Q: The target is the pyocin activator protein PrtN from Alteromonadales, possibly just one domain of it: MTEKEKQELAKQLEADLLKLYDSPILNLEQLKRALNYRSVAAVKQAINRNTFPVPTLVMPNRRNRFALAKDVAAFLAKQAFNKKE

The starting binder is a nanobody of 123 residues: QVQLVESGGGLAKPGGSLRLSCVATGTLSILSIMGWYRQAPGKDRELVAEIAFFGGANYADSVKGRFTISRDDAKNAVYLQMSDLKSEDTAVYYCNIDNLEDSGDRLEPVDYWGQGTRVTVSS

A model of the two together, with the target as the first chain:
């Protein structure tokens, strides 16, 4: 898969995530599904252990973590590229 | 509409192996999740394994190390390689695909289920 094809896949995946969740950010439940974690607790554990595969962010005065749909899409496209190799 | 056809069930002895296959007709979203559930007589249906198109796989604790799930997106197929079979693995196994379908304005999760394939493990 070429770099151009990876970028196009990432754009399509981001568009799909935006159409699915109607949001540029994904909460923990949405991250569980997008990255196929067993549970929200597993997502939280991965974040706490610094093993979560995409950057997360915290809103002011909130403890919950979120991730950008763009970052999730980029990761998924990268994983699809690696799978073909 | 998506339709699922399971195959590969049957009779095995303890310690034996079986490979389940499920092939879907129609178009699947790349974001779909494919999996296998099972239901033993008198019990609730339970998750056995599930896999995203390239995300990690999840397994029930009772099958970890013995079963392996895989998918072939070119064929719209999901497979369950069952090894070291035990009598408690006896059940009807159901293929499941949690697809995302375009309703125009949004993608909607839609679950599809196979009719089931019987696995019997007995000496």
């Amino acid at each position: 898969m070429t770099e151009k094809e990876k970028q196009e896949l990432a754009k399509q995946l981001e568009a799909d995530l935006l159409k699915l969740y109607d949001s540029p950010i994904l909460n923990l439940e949405q991250l569980k599904r997008a990255l196929n974690y067993r549970s929200v607790a597993a997502v939280k554990q991965a974040i706490n252990r610094n093993t979560f595969p995409v950057p997360t962010l915290v809103m002011p005065n909130r403890r919950n973590r979120f991730a950008l749909a763009k970052d999730v899409a980029a990761f998924l496209a990268k994983q699809a590229f690696n799978k073909k190799e | 509409q998506v339709q699922l056809v399971e195959s590969g069930g049957g009779l095995a002895k303890p310690g034996g192996s079986l490979r389940l296959s499920c092939v879907a007709t129609g178009t699947l979203s790349i974001l779909s999740i494919m999996g296998w559930y099972r239901q033993a007589p008198g019990k609730d249906r339970e998750l056995v394994a599930e896999i995203a198109f390239f995300g990690g796989a999840n397994y029930a604790d009772s099958v970890k190390g013995r079963f392996t799930i895989s998918r072939d997106d070119a064929k719209n197929a999901v497979y369950l390689q069952m090894s070291d079979l035990k009598s408690e693995d006896t059940a009807v196994y159901y293929c499941n695909i949690d697809n995302l379908e375009d309703s125009g304005d949004r993608l909607e999760p839609v679950d599809y289920w196979g009719q089931g394939t019987r696995v019997t493990v007995s000496s």

Where do they meet?

A: The site is mostly helical. The target offers hydrophobic side chains such as Leu13, Leu20 and Leu76, positive charges at Lys19, Arg33 and Lys83, and a loop carrying Asn36, Tyr37 and Arg38. All three of the nanobody's binding loops, CDR1 to CDR3, take part. Numbering runs sequentially along each chain, without an antibody scheme. The structures and the effects on binding are computed, and neither has been tested experimentally.

Q: Binder Asn58 in CDR2 hydrogen-bonds to the backbone of target Asn36 and rests against Arg38, while binder Arg106 in CDR3 grazes target Lys19. Is Asn58 to Tyr, with Arg106 to Trp, likely to strengthen binding?

A: No, it is predicted to weaken it greatly. No reliable bound arrangement emerges, so the new contacts are unknown. Losing the asparagine's hydrogen bond may contribute. The starting design remains the current lead.

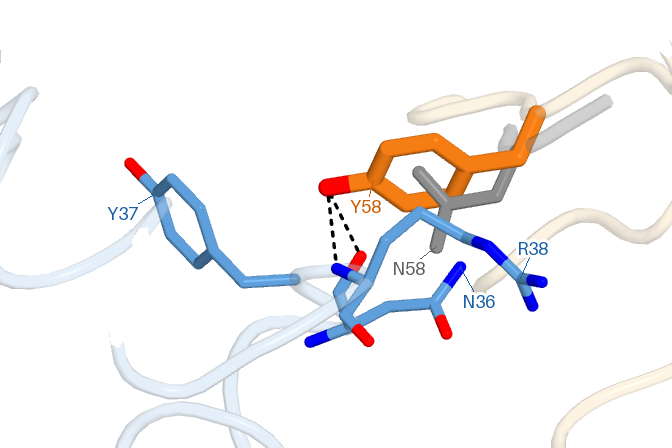
Binder Asn58 to Tyr beside target Asn36, Tyr37 and Arg38, with the old side chain gray, the new one orange and target residues blue. Each close-up shows one of several predicted models, with close polar atoms joined by dashes; a bond that most other predictions lack is treated as absent in the text.

Q: Binder Ile33 in CDR1 touches target Arg33. Binder Phe53 in CDR2 lies against target Leu13, Leu76 and Ala80, its backbone hydrogen-bonded to Lys83. Do Ile33 to Trp and Phe53 to Leu reduce binding?

A: Yes, predicted binding drops sharply, and the candidate's placement is uncertain. Tryptophan may be too bulky, or leucine may cover the hydrophobic patch less fully.

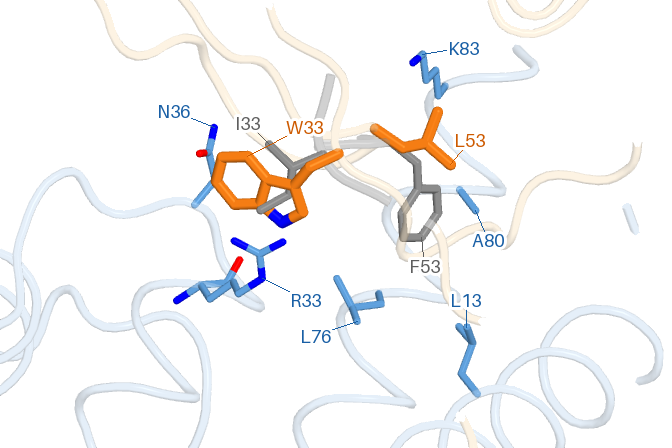
Binder Phe53 to Leu and Ile33 to Trp, with target Leu13, Arg33, Leu76 and Ala80.

Q: What happens to affinity with Ile33 to Pro and Tyr59 to Val? The isoleucine leans on target Arg33, and the CDR2 tyrosine's backbone hydrogen-bonds to target Arg38.

A: Computed affinity falls steeply, with no dependable complex to inspect. Proline restricts the backbone and removes its amide hydrogen, which could distort CDR1, though valine may also contribute.

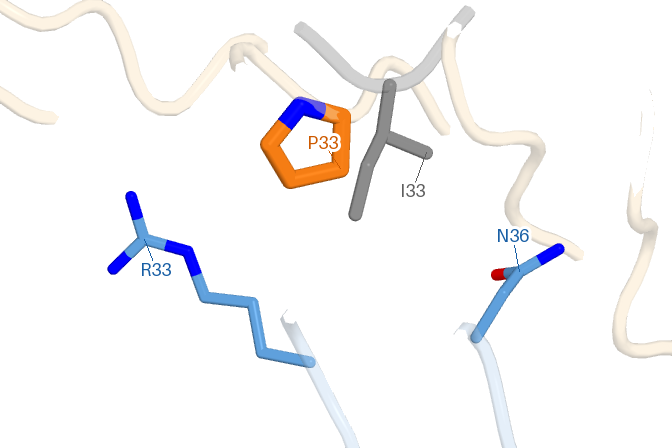
Binder Ile33 to Pro near target Arg33 and Asn36.

Q: In CDR2, Ala52 touches target Asn36, and the backbone of binder Gly56 hydrogen-bonds to that same residue. Do Ala52 to Gln and Gly56 to Ile cost us anything?

A: Yes, some binding is expected to be lost. The bound geometry is unresolved, but two larger side chains might crowd the target's loop.

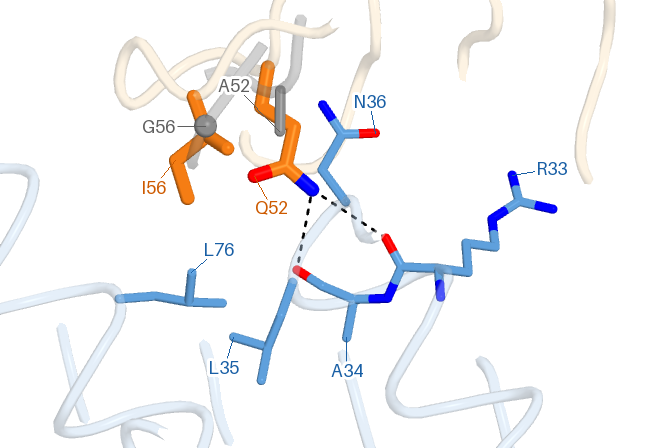
Binder Ala52 to Gln and Gly56 to Ile around target Leu35 and Asn36.

Q: Binder Phe54 in CDR2 contacts target Leu76 and Gln79, and binder Leu100 in CDR3 contacts target Leu20 and Arg33. Is Phe54 to Val with Leu100 to Asn an improvement over the current lead?

A: No, it's a predicted step backward, without a trustworthy docking position. Valine is smaller and asparagine is polar, so both could sacrifice hydrophobic contact.

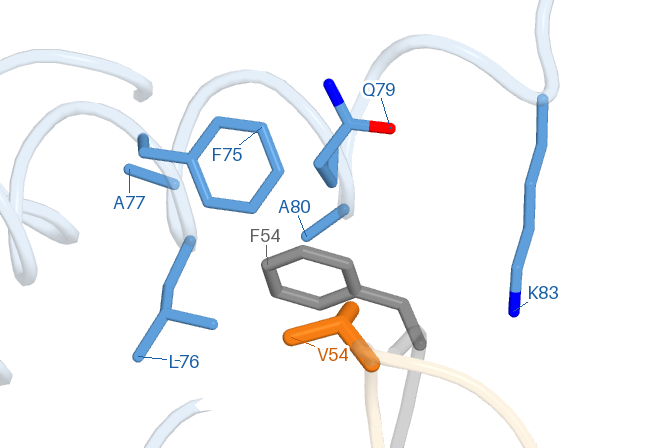
Binder Phe54 to Val beside target Phe75, Leu76 and Gln79.

Q: Are Gly56 to Ala and Asn58 to Phe likely to strengthen binding? Both original residues hydrogen-bond with target Asn36, and the asparagine also meets target Arg38.

A: No, they are expected to weaken it. How this candidate sits is unclear. Phenylalanine cannot supply the amide's hydrogen bond, and alanine may restrict a turn that glycine allows.

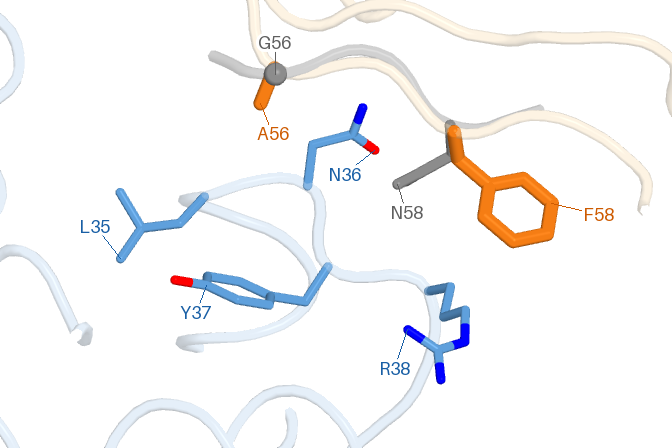
Binder Asn58 to Phe and Gly56 to Ala along target Leu35 through Arg38.

Q: Binder Leu31 in CDR1 touches target Leu13, and binder Phe54 lies on target Leu76 and Gln79. Do Leu31 to Ile and Phe54 to Tyr reduce binding?

A: Yes, modelled binding is greatly reduced, and no contacts can be assigned with confidence. Both replacements look conservative, but isoleucine branches closer to the backbone and tyrosine adds a hydroxyl that needs accommodating. This pair alone cannot separate their effects.

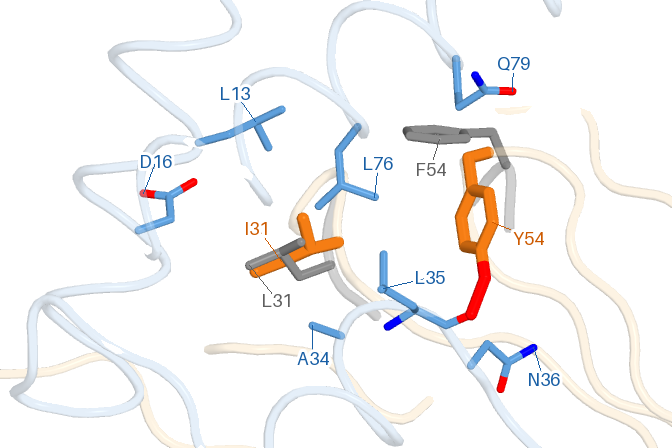
Binder Phe54 to Tyr and Leu31 to Ile, with target Leu13, Leu35, Leu76 and Gln79.

Q: Binder Tyr59 has that backbone bond to target Arg38, and binder Arg106 only brushes target Lys19. What happens to affinity with Tyr59 to Asn and Arg106 to Ile?

A: Predicted affinity falls, and the complex is poorly defined. The old contacts don't readily explain this, since neither side chain does much at the interface.

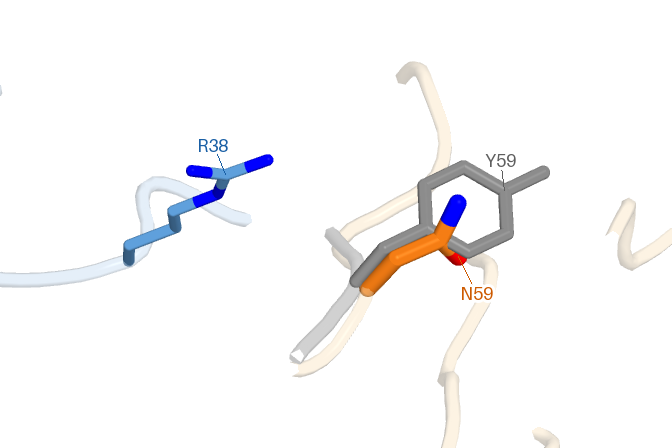
Binder Tyr59 to Asn near target Arg38.

Q: Do Phe54 to Tyr and Leu100 to Phe cost us any binding? The old phenylalanine meets target Leu76 and Gln79, and the leucine meets target Leu20 and Arg33.

A: No, the candidate gains predicted binding and becomes the current lead, carrying both replacements forward. Binder Tyr54 keeps the old contacts, touches target Leu35 and hydrogen-bonds to its backbone. Binder Phe100 keeps the leucine's partners. Elsewhere, binder Leu31 and Asp98 gain backbone hydrogen bonds to target Arg33, and binder Ile33 reaches target Asn36.

The added hydroxyl and the broader surface at 100 plausibly improve the fit. Since tyrosine is accommodated here, its earlier loss may reflect the pairing with binder Ile31.

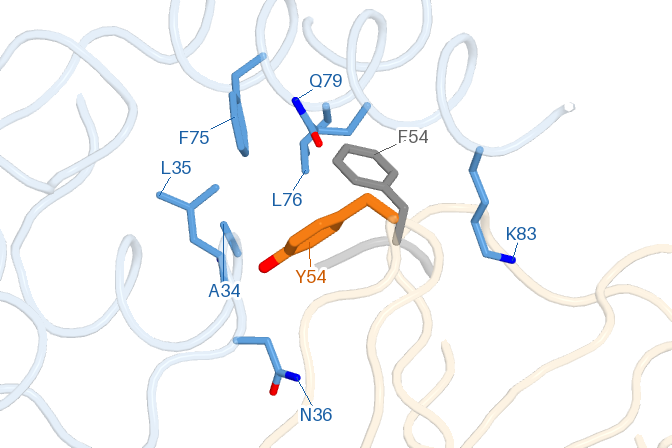
Binder Phe54 to Tyr among target Leu35, Phe75, Leu76 and Gln79.

Q: Binder Leu31 now touches target Leu13 and Leu17 besides bonding to Arg33, and Asp102 in CDR3 forms a salt bridge with target Lys19. Is Leu31 to Glu with Asp102 to Trp an improvement?

A: No, it's predicted to be a long step backward, with no settled binding mode. Placing a charge against leucines is probably costly, and tryptophan adds considerable bulk to CDR3.

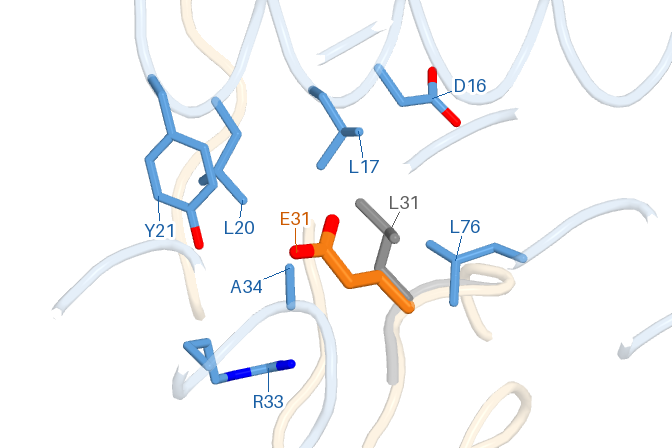
Binder Leu31 to Glu, overlaid on the earlier design's pose, with target Leu17, Leu20 and Arg33.

Q: Binder Gly56 still bonds through its backbone to target Asn36, and binder Arg106 skims target Lys19. Are Gly56 to Met and Arg106 to Glu likely to strengthen binding?

A: No, much weaker binding is expected, and the nanobody cannot be placed reliably. Methionine may crowd the target's loop, or the charge reversal may unsettle CDR3.

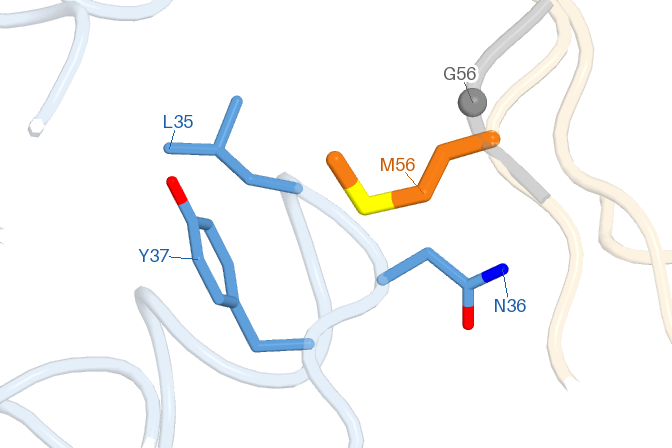
Binder Gly56 to Met beside target Leu35, Asn36 and Tyr37.

Q: Do Ala52 to Asn and Gly56 to Ser reduce binding? The alanine rests on target Asn36, the glycine's hydrogen-bond partner.

A: No, they increase predicted binding, and both join the current lead. Each new residue keeps its predecessor's contact. Binder Asn58 gains a further hydrogen bond to target Asn36, while binder Glu50 loses touch with it. Binder Phe53 and Tyr54 gain contacts with target Gln79 and Phe75, respectively. These compact polar replacements may help by repositioning CDR2, though neither can be credited alone.

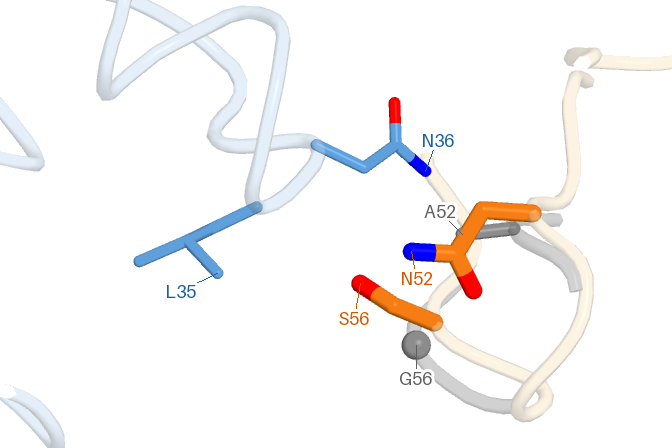
Binder Ala52 to Asn and Gly56 to Ser beside target Leu35 and Asn36.

Q: Binder Tyr59 now scarcely reaches target Arg38, and binder Arg106 grazes target Lys19 and Leu20. What happens to affinity with Tyr59 to Gln and Arg106 to Asn?

A: Computed affinity falls sharply. Binder Gln59 makes a backbone hydrogen bond to target Arg38, and binder Asn106 still brushes target Lys19, so the contacts don't explain the loss. The original residues might support the nanobody's own shape.

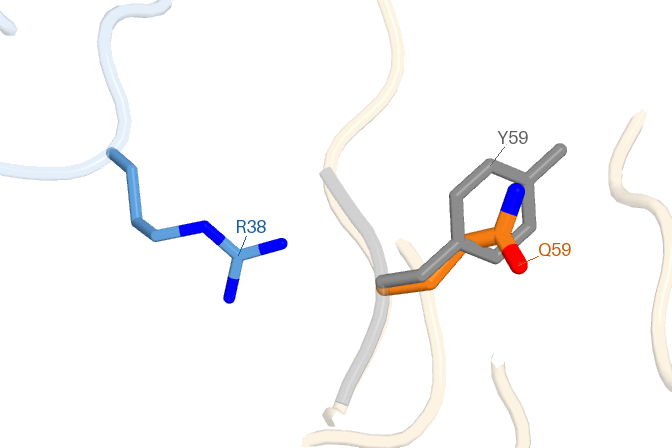
Binder Tyr59 to Gln near target Arg38.

Q: Binder Ser56 has the backbone bond to target Asn36, and binder Phe100 lies against target Leu20 and Arg33. Do Ser56 to Thr and Phe100 to Asp cost us anything?

A: Yes, a great deal of predicted binding is lost, leaving no credible bound structure. Although aspartate could attract the arginine, it probably suits the leucine poorly. Threonine's extra methyl may also interfere.

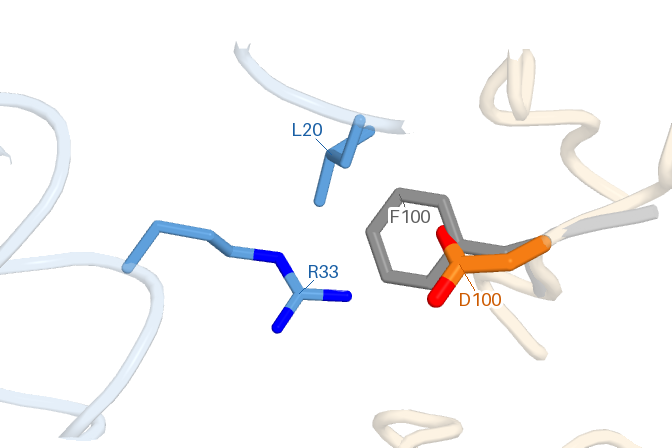
Binder Phe100 to Asp, overlaid on the earlier design's pose, with target Leu20 and Arg33.

Q: Binder Ile33 contacts target Arg33 and Asn36. Binder Tyr54 bonds to the backbone of target Leu35 and rests on Phe75, Leu76 and Gln79. Does Ile33 to Ser with Tyr54 to Leu improve on the current lead?

A: No, it's a large predicted setback, and the new contacts are uncertain. Both side chains shrink and the tyrosine hydroxyl disappears, which probably loosens the fit.

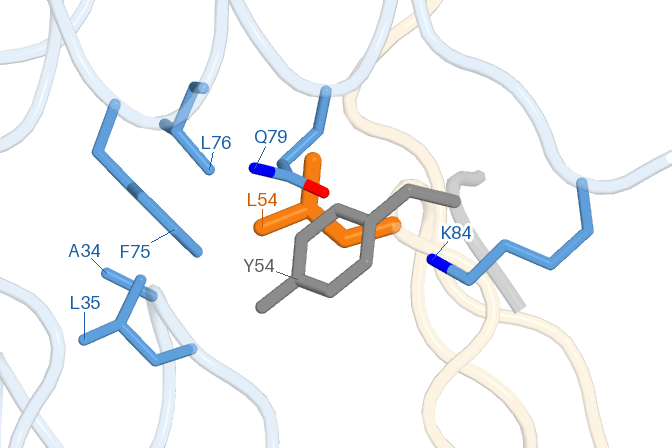
Binder Tyr54 to Leu, overlaid on the earlier design's pose, with target Leu35, Phe75, Leu76 and Gln79.

Q: Binder Tyr54 has those same partners, while Leu107 in CDR3 touches target Asp16, Lys19 and Leu20 and shares a backbone-to-backbone hydrogen bond with that lysine. Are Tyr54 to Phe and Leu107 to Ile likely to strengthen binding?

A: No, they are predicted to weaken it severely, with no clear bound orientation. Phenylalanine lacks the hydrogen-bonding hydroxyl, and isoleucine's branching may disturb the backbone pairing.

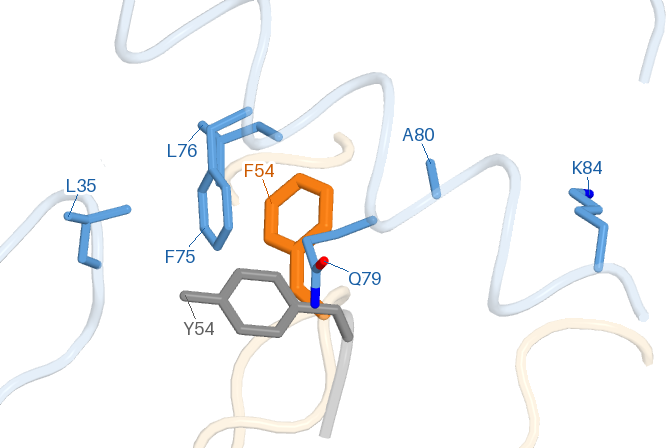
Binder Tyr54 to Phe among target Leu35, Phe75, Leu76 and Gln79.

Q: In CDR3, Asn99 has no persistent target contact, and Asp102 forms the salt bridge with target Lys19. Do Asn99 to Asp and Asp102 to Ser reduce binding?

A: No, modelled binding increases, and both replacements are kept. Neither new residue holds a steady contact with the target. The salt bridge disappears, as does a backbone hydrogen bond from binder Gly104 to target Lys19, so the contacts leave the gain unexplained. Moving the negative charge might favor a useful loop shape.

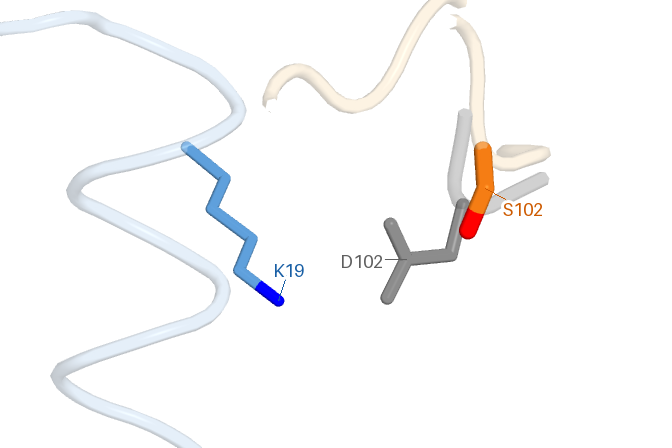
Binder Asp102 to Ser near target Lys19.

Q: Which design comes out best overall?

A: The one combining Ala52 to Asn, Phe54 to Tyr, Gly56 to Ser, Asn99 to Asp, Leu100 to Phe and Asp102 to Ser. It is predicted to bind far better than the start, with a confidently modelled interface.

Its sequence is: QVQLVESGGGLAKPGGSLRLSCVATGTLSILSIMGWYRQAPGKDRELVAEINFYGSANYADSVKGRFTISRDDAKNAVYLQMSDLKSEDTAVYYCNIDDFESSGDRLEPVDYWGQGTRVTVSS

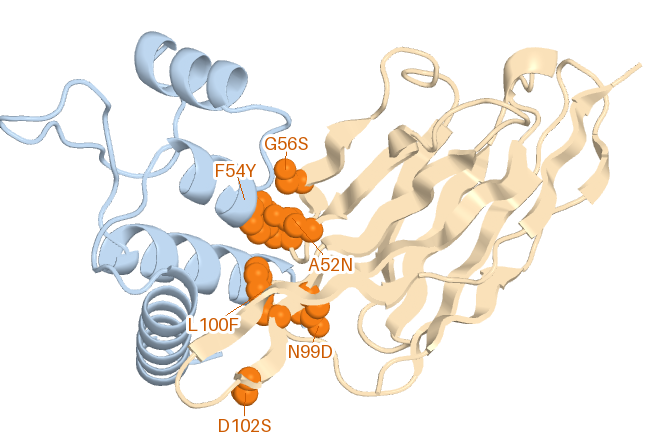
The whole final complex, with the target pale blue, the binder pale orange and side chains that differ from the start as orange spheres.

Q: What does this target want from a binder?

A: The predictions favor hydrophobic contact supported by hydrogen bonds. On the binder, that means aromatic Phe53 and Tyr54 against the target helix around Leu76, with the tyrosine bonding to the backbone of target Leu35. Binder Phe100 and Leu107 cover target Leu20, while binder Leu31 and Ile33 meet target Leu13 and Arg33, respectively.

Around target Asn36, they favor the binder's compact polar Asn52, Ser56 and Asn58. Binder Asp61, Asp73 and Asp98 pair with target Arg38, Lys83 and Arg33, respectively, whereas the salt bridge to target Lys19 appears dispensable.

They disfavor candidates with bulky residues at binder position 56, aromatics at 58, nonaromatics at 53 or 54, or polar residues at 31, 33 or 100. Candidates that swap binder Leu31 or Leu107 for isoleucine, or replace Ile33, Tyr59 or Arg106, also fare worse. Because all replacements come in pairs, each single-position preference remains an inference.